A lysine projects from a helix of the target, a DUF4219 domain-containing protein from Mesangiospermae, toward the CDR2 loop of a designed nanobody (VHH). Small residues and a tyrosine follow along that helix, and a nearby loop presents a methionine and another lysine. All structures and effects described here are computed predictions, and no binding has been measured.

Target sequence: MASPVFTGENYQAWAVKMTSFLEGHDLWETVEDDYEVAPLPDNPTMNQIKLHKERTTRRAKAKSCLYAAVSPTIFTRIMKCDSTKAIWDFLKEEYEGDEKIRGMKVLNLLREFERQ

Starting nanobody sequence: EVQLVESGGGVVQPGGSLRLSCAASGFTFRDYTMYWYRQAAGIERELIASIFTDGDTIYVDSVKGRFTISRDNSENTMYLQMNSLRAEDTGLYYCAAVHLYGGGDDGSVFYWGQGTLVTVSS

Predicted starting complex, target first:
Amino acid sequence: MASPVFTGENYQAWAVKMTSFLEGHDLWETVEDDYEVAPLPDNPTMNQIKLHKERTTRRAKAKSCLYAAVSPTIFTRIMKCDSTKAIWDFLKEEYEGDEKIRGMKVLNLLREFERQ
Amino acid sequence: EVQLVESGGGVVQPGGSLRLSCAASGFTFRDYTMYWYRQAAGIERELIASIFTDGDTIYVDSVKGRFTISRDNSENTMYLQMNSLRAEDTGLYYCAAVHLYGGGDDGSVFYWGQGTLVTVSS
Repeated sequence: MASPVFTGENYQAWAVKMTSFLEGHDLWETVEDDYEVAPLPDNPTMNQIKLHKERTTRRAKAKSCLYAAVSPTIFTRIMKCDSTKAIWDFLKEEYEGDEKIRGMKVLNLLREFERQ
Repeated sequence: EVQLVESGGGVVQPGGSLRLSCAASGFTFRDYTMYWYRQAAGIERELIASIFTDGDTIYVDSVKGRFTISRDNSENTMYLQMNSLRAEDTGLYYCAAVHLYGGGDDGSVFYWGQGTLVTVSS
């Protein structure tokens, strides 16, 4: 299972491979809407501490995987995102349309027009 | 100032081994996820191995079983042991680092080394 670097081209192919990569490493849940890491209460049980660490670690690993899976240019666009979901949603919203309208897209016409 | 300096590259025959090092300075090494990338001529650079702050590792399929990433937090150094080298492993090998818990007001910063050349020649 490979983790190719996303350069802004072929979003759908990259997204399929990246989803499979995260699923294969048990990290895809961190991208989903309902992934939460509840703060520890004042007197946490050992199980609460263990779960919190597990979920925090999984979120951080997934975020690191996404950072490593994009070009330096795209990294500068996602580097301030606070969560793996925010990163994923940004990439989807910004780049998914490129493939659907490879010939034409309002926001990305400038990109293709100027960069082609 | 942040520095990542790769070393250990060279020329090796197919089937041979090399050990790469990445010496880090200018940041709290133990808080960073570390990576090895490689770039062959005319090809986009590719991520080949990752090592997280807890020591967990992830490899791409093409190197799994042949390459081992490791880190020594007391020496601020990451390593890549490369065994059973093949011609397709030829390329410039980069180390990189990103803060595990970045994404605050300043965002995350991704640091790159300059690369060390590995040539697997017949």

Numbering is sequential along each chain and follows no antibody scheme. Initially, binder D54 and D56 form salt bridges with that helical lysine, target K61, while binder F52 lies against target K61 and S64. In CDR3, S108 and F110 meet target Y67. Each mutant is made from, and compared with, the working design, meaning the best sequence up to that point.

S108→P, in CDR3, is predicted to boost binding greatly. The serine hydrogen-bonds to target Y67 and pairs with the backbone of target M79. Proline gives up these bonds and rests its ring against target Y67, F75 and M79. The pose also shifts, bringing binder Y37 onto target V5 and taking binder L47 off target A68, so the gain may reflect placement as well as nonpolar contact. This mutant becomes the working design.

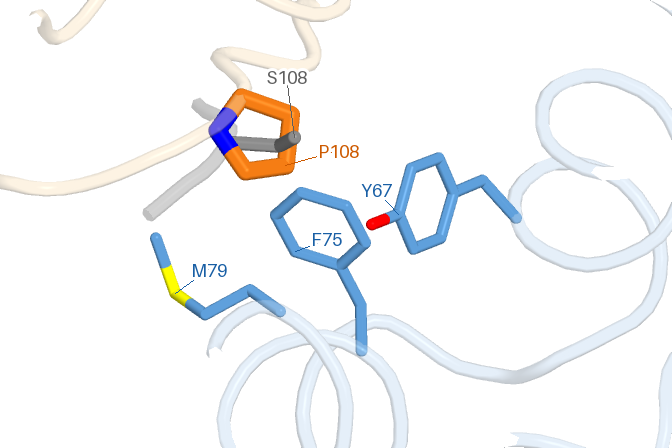
S108→P beside target Y67, F75 and M79, with the old side chain gray, the new one orange and target residues blue. Here and below, any dashes link polar atoms that lie close in one sampled model; the text goes by what most predictions agree on, which may be fewer bonds.

G107→Y/P108→S is predicted to be strongly deleterious. The nanobody adopts a different pose, in which S108 leaves the nonpolar patch and hydrogen-bonds to target K63 and the backbone of target C81. Binder Y107 only grazes target K63 and D82, offering little in exchange. The two CDR3 changes cannot be separated here, and neither is kept.

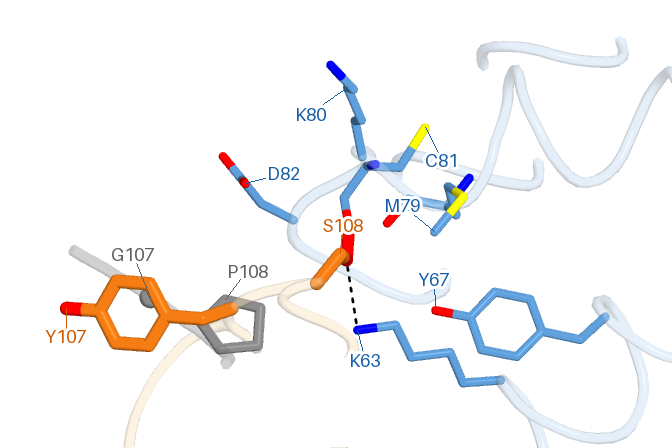
G107→Y/P108→S near target K63, Y67 and M79 to D82, with the old binder superposed on the new pose.

In CDR2, D56→Y is predicted to diminish binding sharply. Tyrosine lies against target K61 but cannot replace the aspartate's salt bridge, and a backbone hydrogen bond between binder D105 and target K80 also disappears. Loss of the charge pair is the likely cost, and D56 stays.

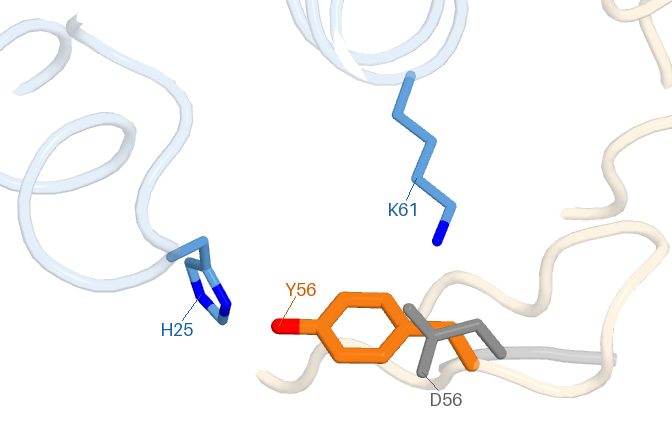
D56→Y with target H25 and K61.

The CDR3 change D106→W is predicted to be neutral. Aspartate and tryptophan alike only skim target M79 and K80, which probably explains why so large a difference in size and charge matters so little. The working design is unchanged.

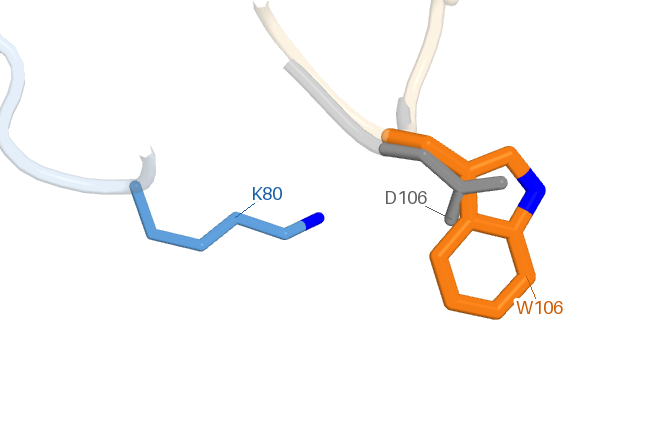
D106→W with target K80.

Y101→G/G107→Y, both in CDR3, is predicted to be beneficial. Position 101 has no persistent target contact before or after. At 107, glycine's marginal contact gives way to a tyrosine packed against target M79 and K80, whose long side chains suit an aromatic face. This plausibly outweighs the loss of the backbone hydrogen bond between binder D105 and target K80, though removing Y101 may also help the loop settle. Both changes are carried forward.

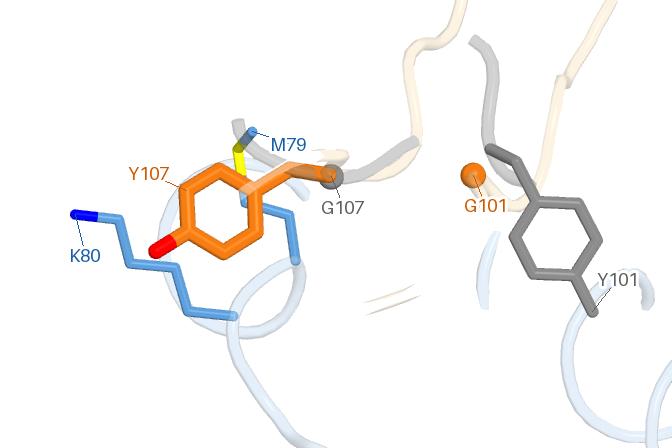
Y101→G/G107→Y with target M79 and K80.

For I58→L/V109→P, the prediction is a large loss of binding. In CDR2, isoleucine touches target F21 and H25, whereas leucine reaches only H25. In CDR3, proline loses the valine's faint contact with target F75, and neighboring P108 also leaves that ring. Framework Y37 and R45 disengage from target V5, and a new hydrogen bond from binder Y35 to target S64 evidently does not compensate. The pair is dropped.

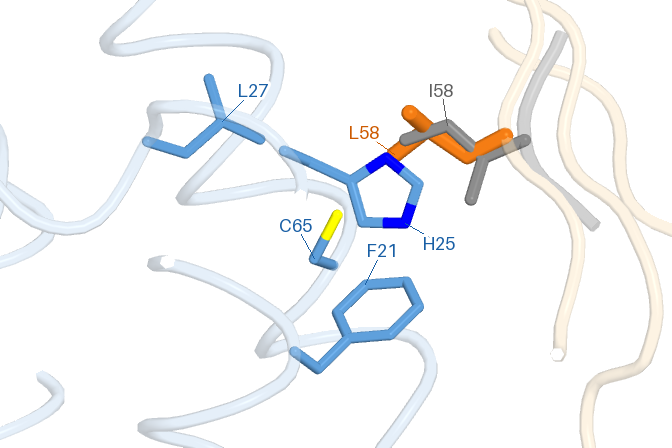
I58→L among target F21, H25, L27 and C65.

The CDR2 mutant F52→Y/D56→W is predicted to be highly deleterious. Y52 keeps contact with target K61 but loses target S64. Tryptophan spreads over target H25, L27 and K61 at the expense of the salt bridge. As with D56→Y, aromatic surface seems a poor substitute for charge, although the hydroxyl at 52 may share the blame. Neither change is retained.

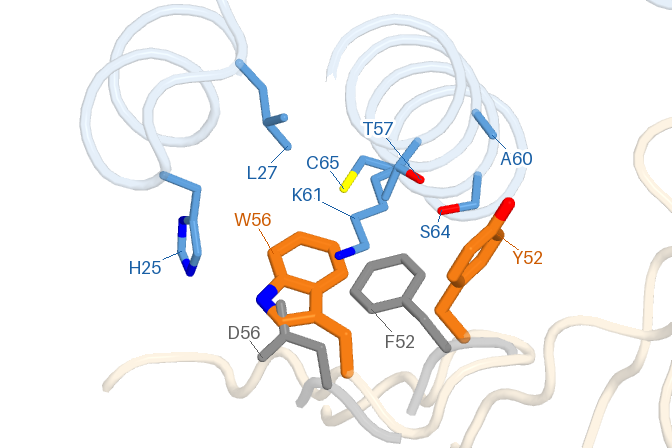
F52→Y/D56→W with target residues including H25, L27, K61 and S64.

Y35→F/P108→S is predicted to boost binding. In CDR1, phenylalanine sheds the tyrosine's hydrogen bond to the backbone of target S64 but stays against target S64 and A68. Serine, which has the amide hydrogen that proline lacks, restores backbone pairing with target M79 while touching target Y67 and F75. Binder T33, F52 and V60 gain contacts with target S64, C65 and M1, respectively. Neither change can be credited alone, and both enter the working design.

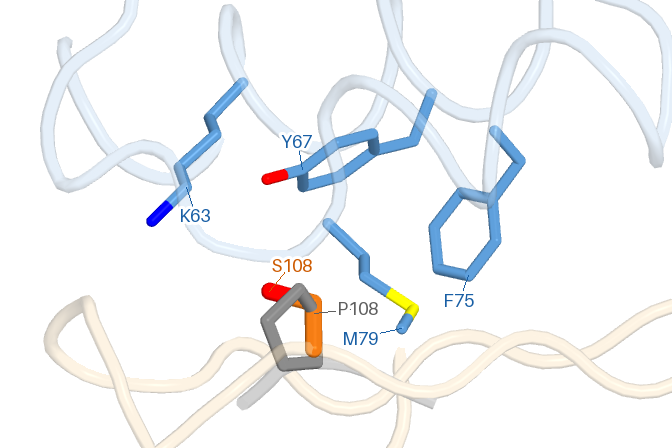
P108→S with target K63, Y67, F75 and M79.

With F52→L/F110→W, predicted binding falls steeply. Leucine in CDR2 exchanges target C65 for A60, while tryptophan in CDR3 leaves target A68 for M79 and hydrogen-bonds to its backbone. The pose shifts, and despite new contacts elsewhere, binder T33 loses target S64 and binder F35 loses target S64 and A68. The original phenylalanines, which are kept, appear to seat the nanobody better over these small helix residues.

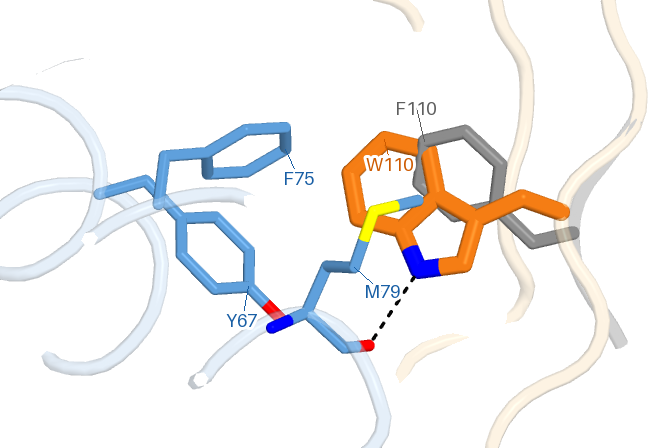
F110→W with target Y67, F75 and M79, the old binder overlaid on the new pose.

F52→D is predicted to diminish binding severely. Phenylalanine covers target K61 and C65, whereas the aspartate mutant cannot be placed reliably on the target. Proximity to a lysine is apparently not enough to favor an acid, and this position probably needs to cover the hydrocarbon part of that side chain. F52 remains.

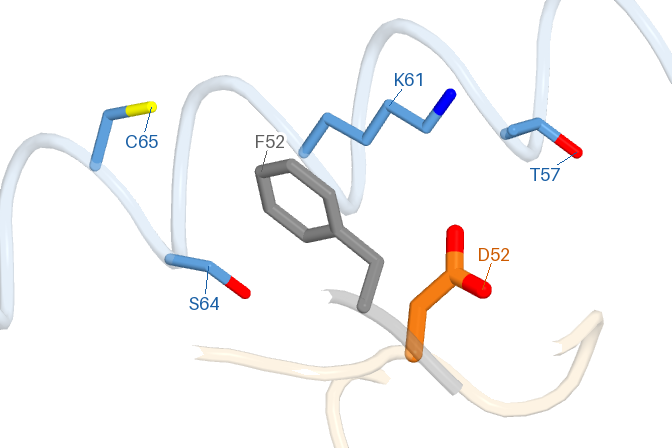
F52→D with target T57, K61, S64 and C65.

G101→R/Y107→S is predicted to leave binding about the same. Arginine trades the glycine's backbone hydrogen bond to target K63 for a salt bridge with target D82, plus packing and a hydrogen bond at target K80. Meanwhile, serine at 107 retains only target M79, binder G104 loses its backbone pairing with target K80, and binder V60 leaves target M1. Gains and losses may cancel, and the working design stands.

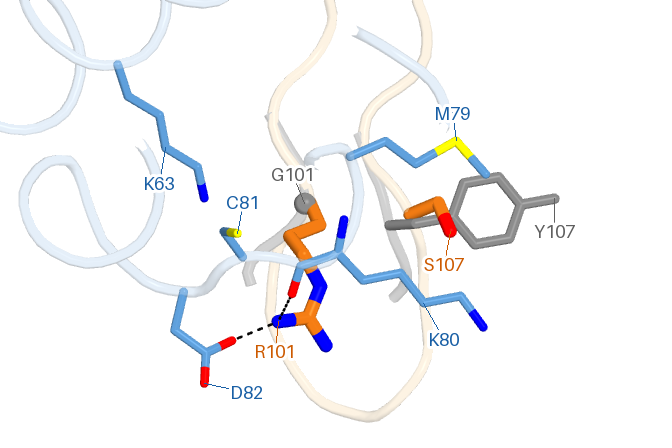
G101→R/Y107→S with target K63 and M79 to D82.

L100→F/S108→P is predicted to be strongly deleterious. Phenylalanine keeps target A60 and Y67 but swaps K63 for S64, and proline again removes the backbone bond to target M79. Elsewhere in CDR3, G101 and G104 lose their backbone hydrogen bonds to the target, and V98 leaves target S64. Since proline was favorable earlier, either the bulkier residue at 100 or the altered surroundings of 108 may be responsible. The mutant is set aside.

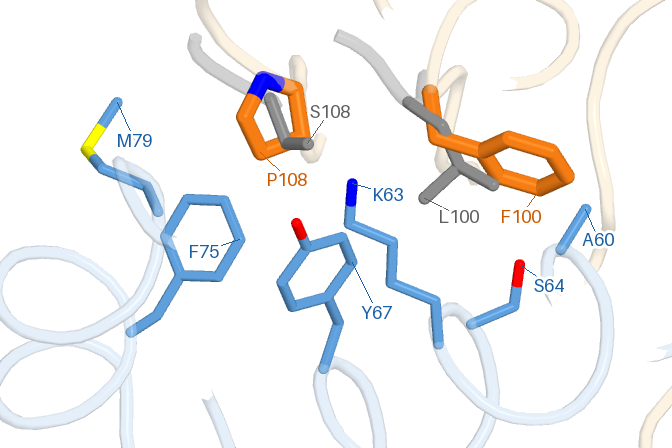
L100→F/S108→P with target A60, K63, S64, Y67, F75 and M79.

D56→L/V109→P is predicted to diminish binding greatly. No dependable pose emerges, so new contacts cannot be assigned. Leucine cannot form the aspartate's salt bridge with target K61, but the accompanying CDR3 proline prevents attributing the result to charge alone. Both changes are discarded.

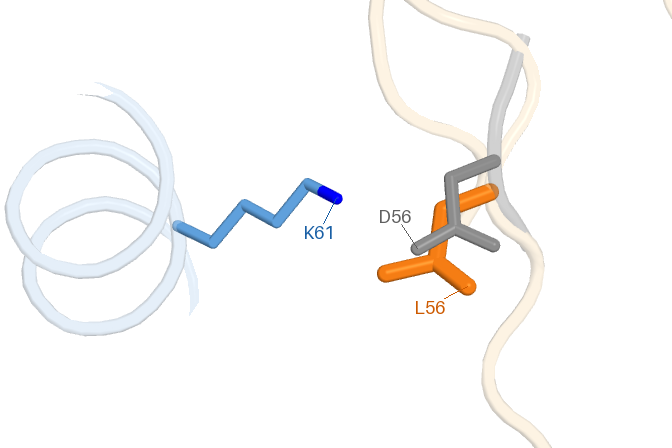
D56→L with target K61.

On its own, V109→P is predicted to be highly deleterious, again leaving the pose uncertain. Valine only brushes target F75, so its contacts do not explain the result. Proline may instead distort the backbone between binder S108 and F110, an effect that could also account for both earlier mutants containing it. V109 is kept.

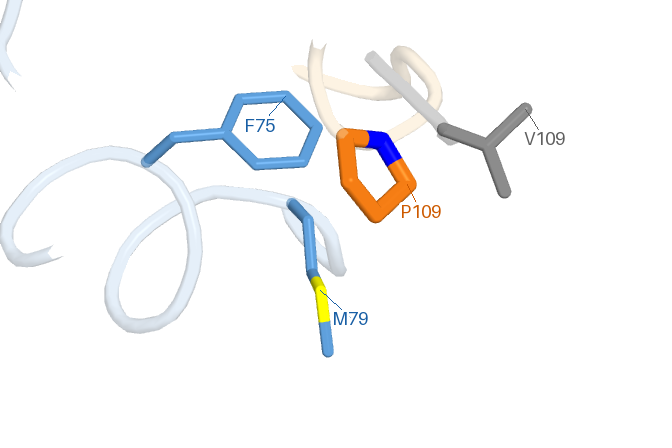
V109→P near target F75 and M79, with the mutant superposed on the working design's pose.

D56→E is predicted to be neutral. Like aspartate, glutamate lies against target K61 and forms a salt bridge with it. Set beside the tyrosine result, this suggests that negative charge matters more here than exact side-chain length. The working design keeps D56.

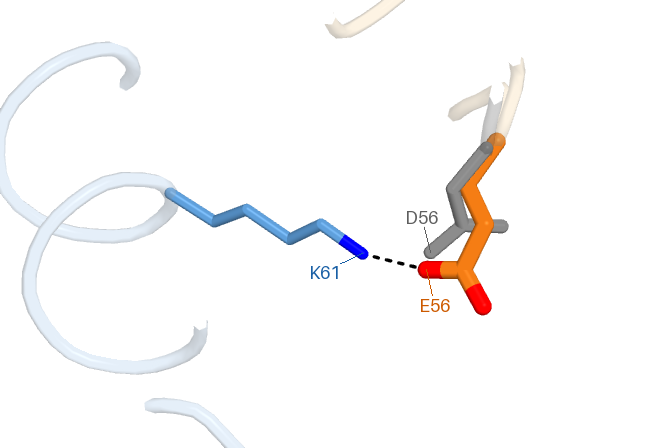
D56→E with target K61.

In CDR1, F35→D brings a large predicted drop in binding. The ring that covered target S64 and A68 is gone, and the nanobody has no well-defined placement. A short, charged side chain would probably leave a gap and be costly to bury against this uncharged surface. F35 stays.

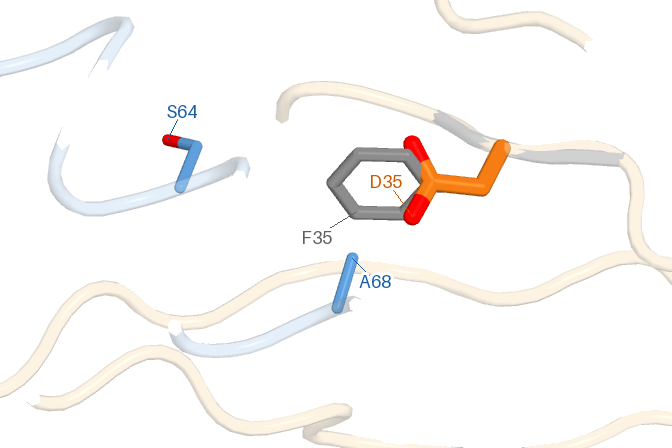
F35→D near target S64 and A68, with the mutant overlaid on the working design's pose.

D54→F, in CDR2, is predicted to diminish binding sharply. The change removes a salt bridge with target K61 and yields no trustworthy pose. The acid remaining at binder position 56 seems insufficient by itself, although the added bulk may also interfere. D54 is retained.

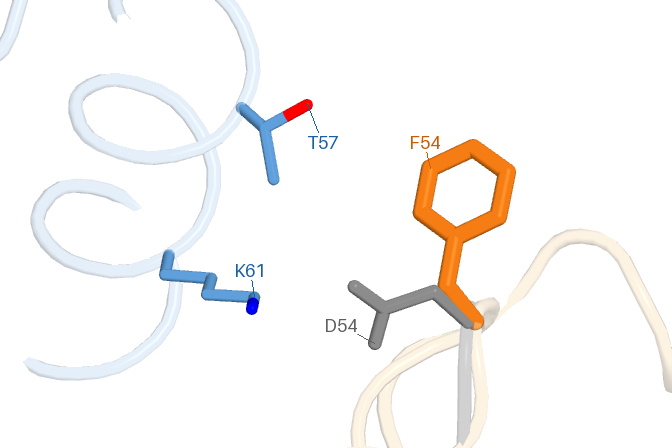
D54→F near target T57 and K61, with the mutant placed in the working design's pose.

The best design overall is the working design produced by Y35→F/P108→S. It differs from the start by Y35→F/Y101→G/G107→Y, position 108 having returned to serine. It is predicted to bind far better than the starting nanobody, and its interface is modelled with confidence.

Final nanobody sequence: EVQLVESGGGVVQPGGSLRLSCAASGFTFRDYTMFWYRQAAGIERELIASIFTDGDTIYVDSVKGRFTISRDNSENTMYLQMNSLRAEDTGLYYCAAVHLGGGGDDYSVFYWGQGTLVTVSS

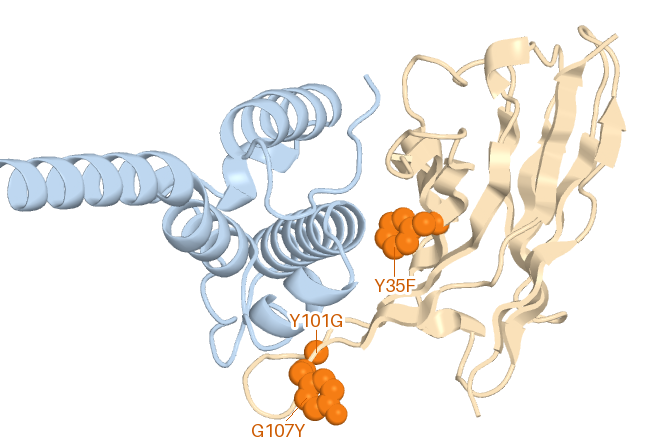
The whole final complex, with the target pale blue, the binder pale orange and side chains that differ from the start as orange spheres.

Against this target, the predictions favor a binder that surrounds target K61 with acids and a nonpolar ring: aspartate at 54, aspartate or glutamate at 56, and phenylalanine at 52. The adjoining surface, formed by target A60, S64, Y67, A68 and F75, is best covered by hydrophobic side chains, here binder F35, V98, L100 and F110. Binder I58 meets target F21 and H25, while framework Y37, R45, V60 and D61 hold the target's N-terminal segment.

At target M79 and K80, the favored arrangement combines a tyrosine at binder 107, introduced together with glycine at 101, and backbone hydrogen bonds from binder G104 and S108. Arginine at 101 with serine at 107 does about as well, position 108 can take serine or proline depending on context, and position 106 tolerates tryptophan. The predictions argue against aromatic replacements for the acids at 54 and 56, aspartate in place of the rings at 35 and 52, and proline at 109. Larger rings at 100 and 110 and leucine at 58 also fare poorly, though each appears only alongside another change.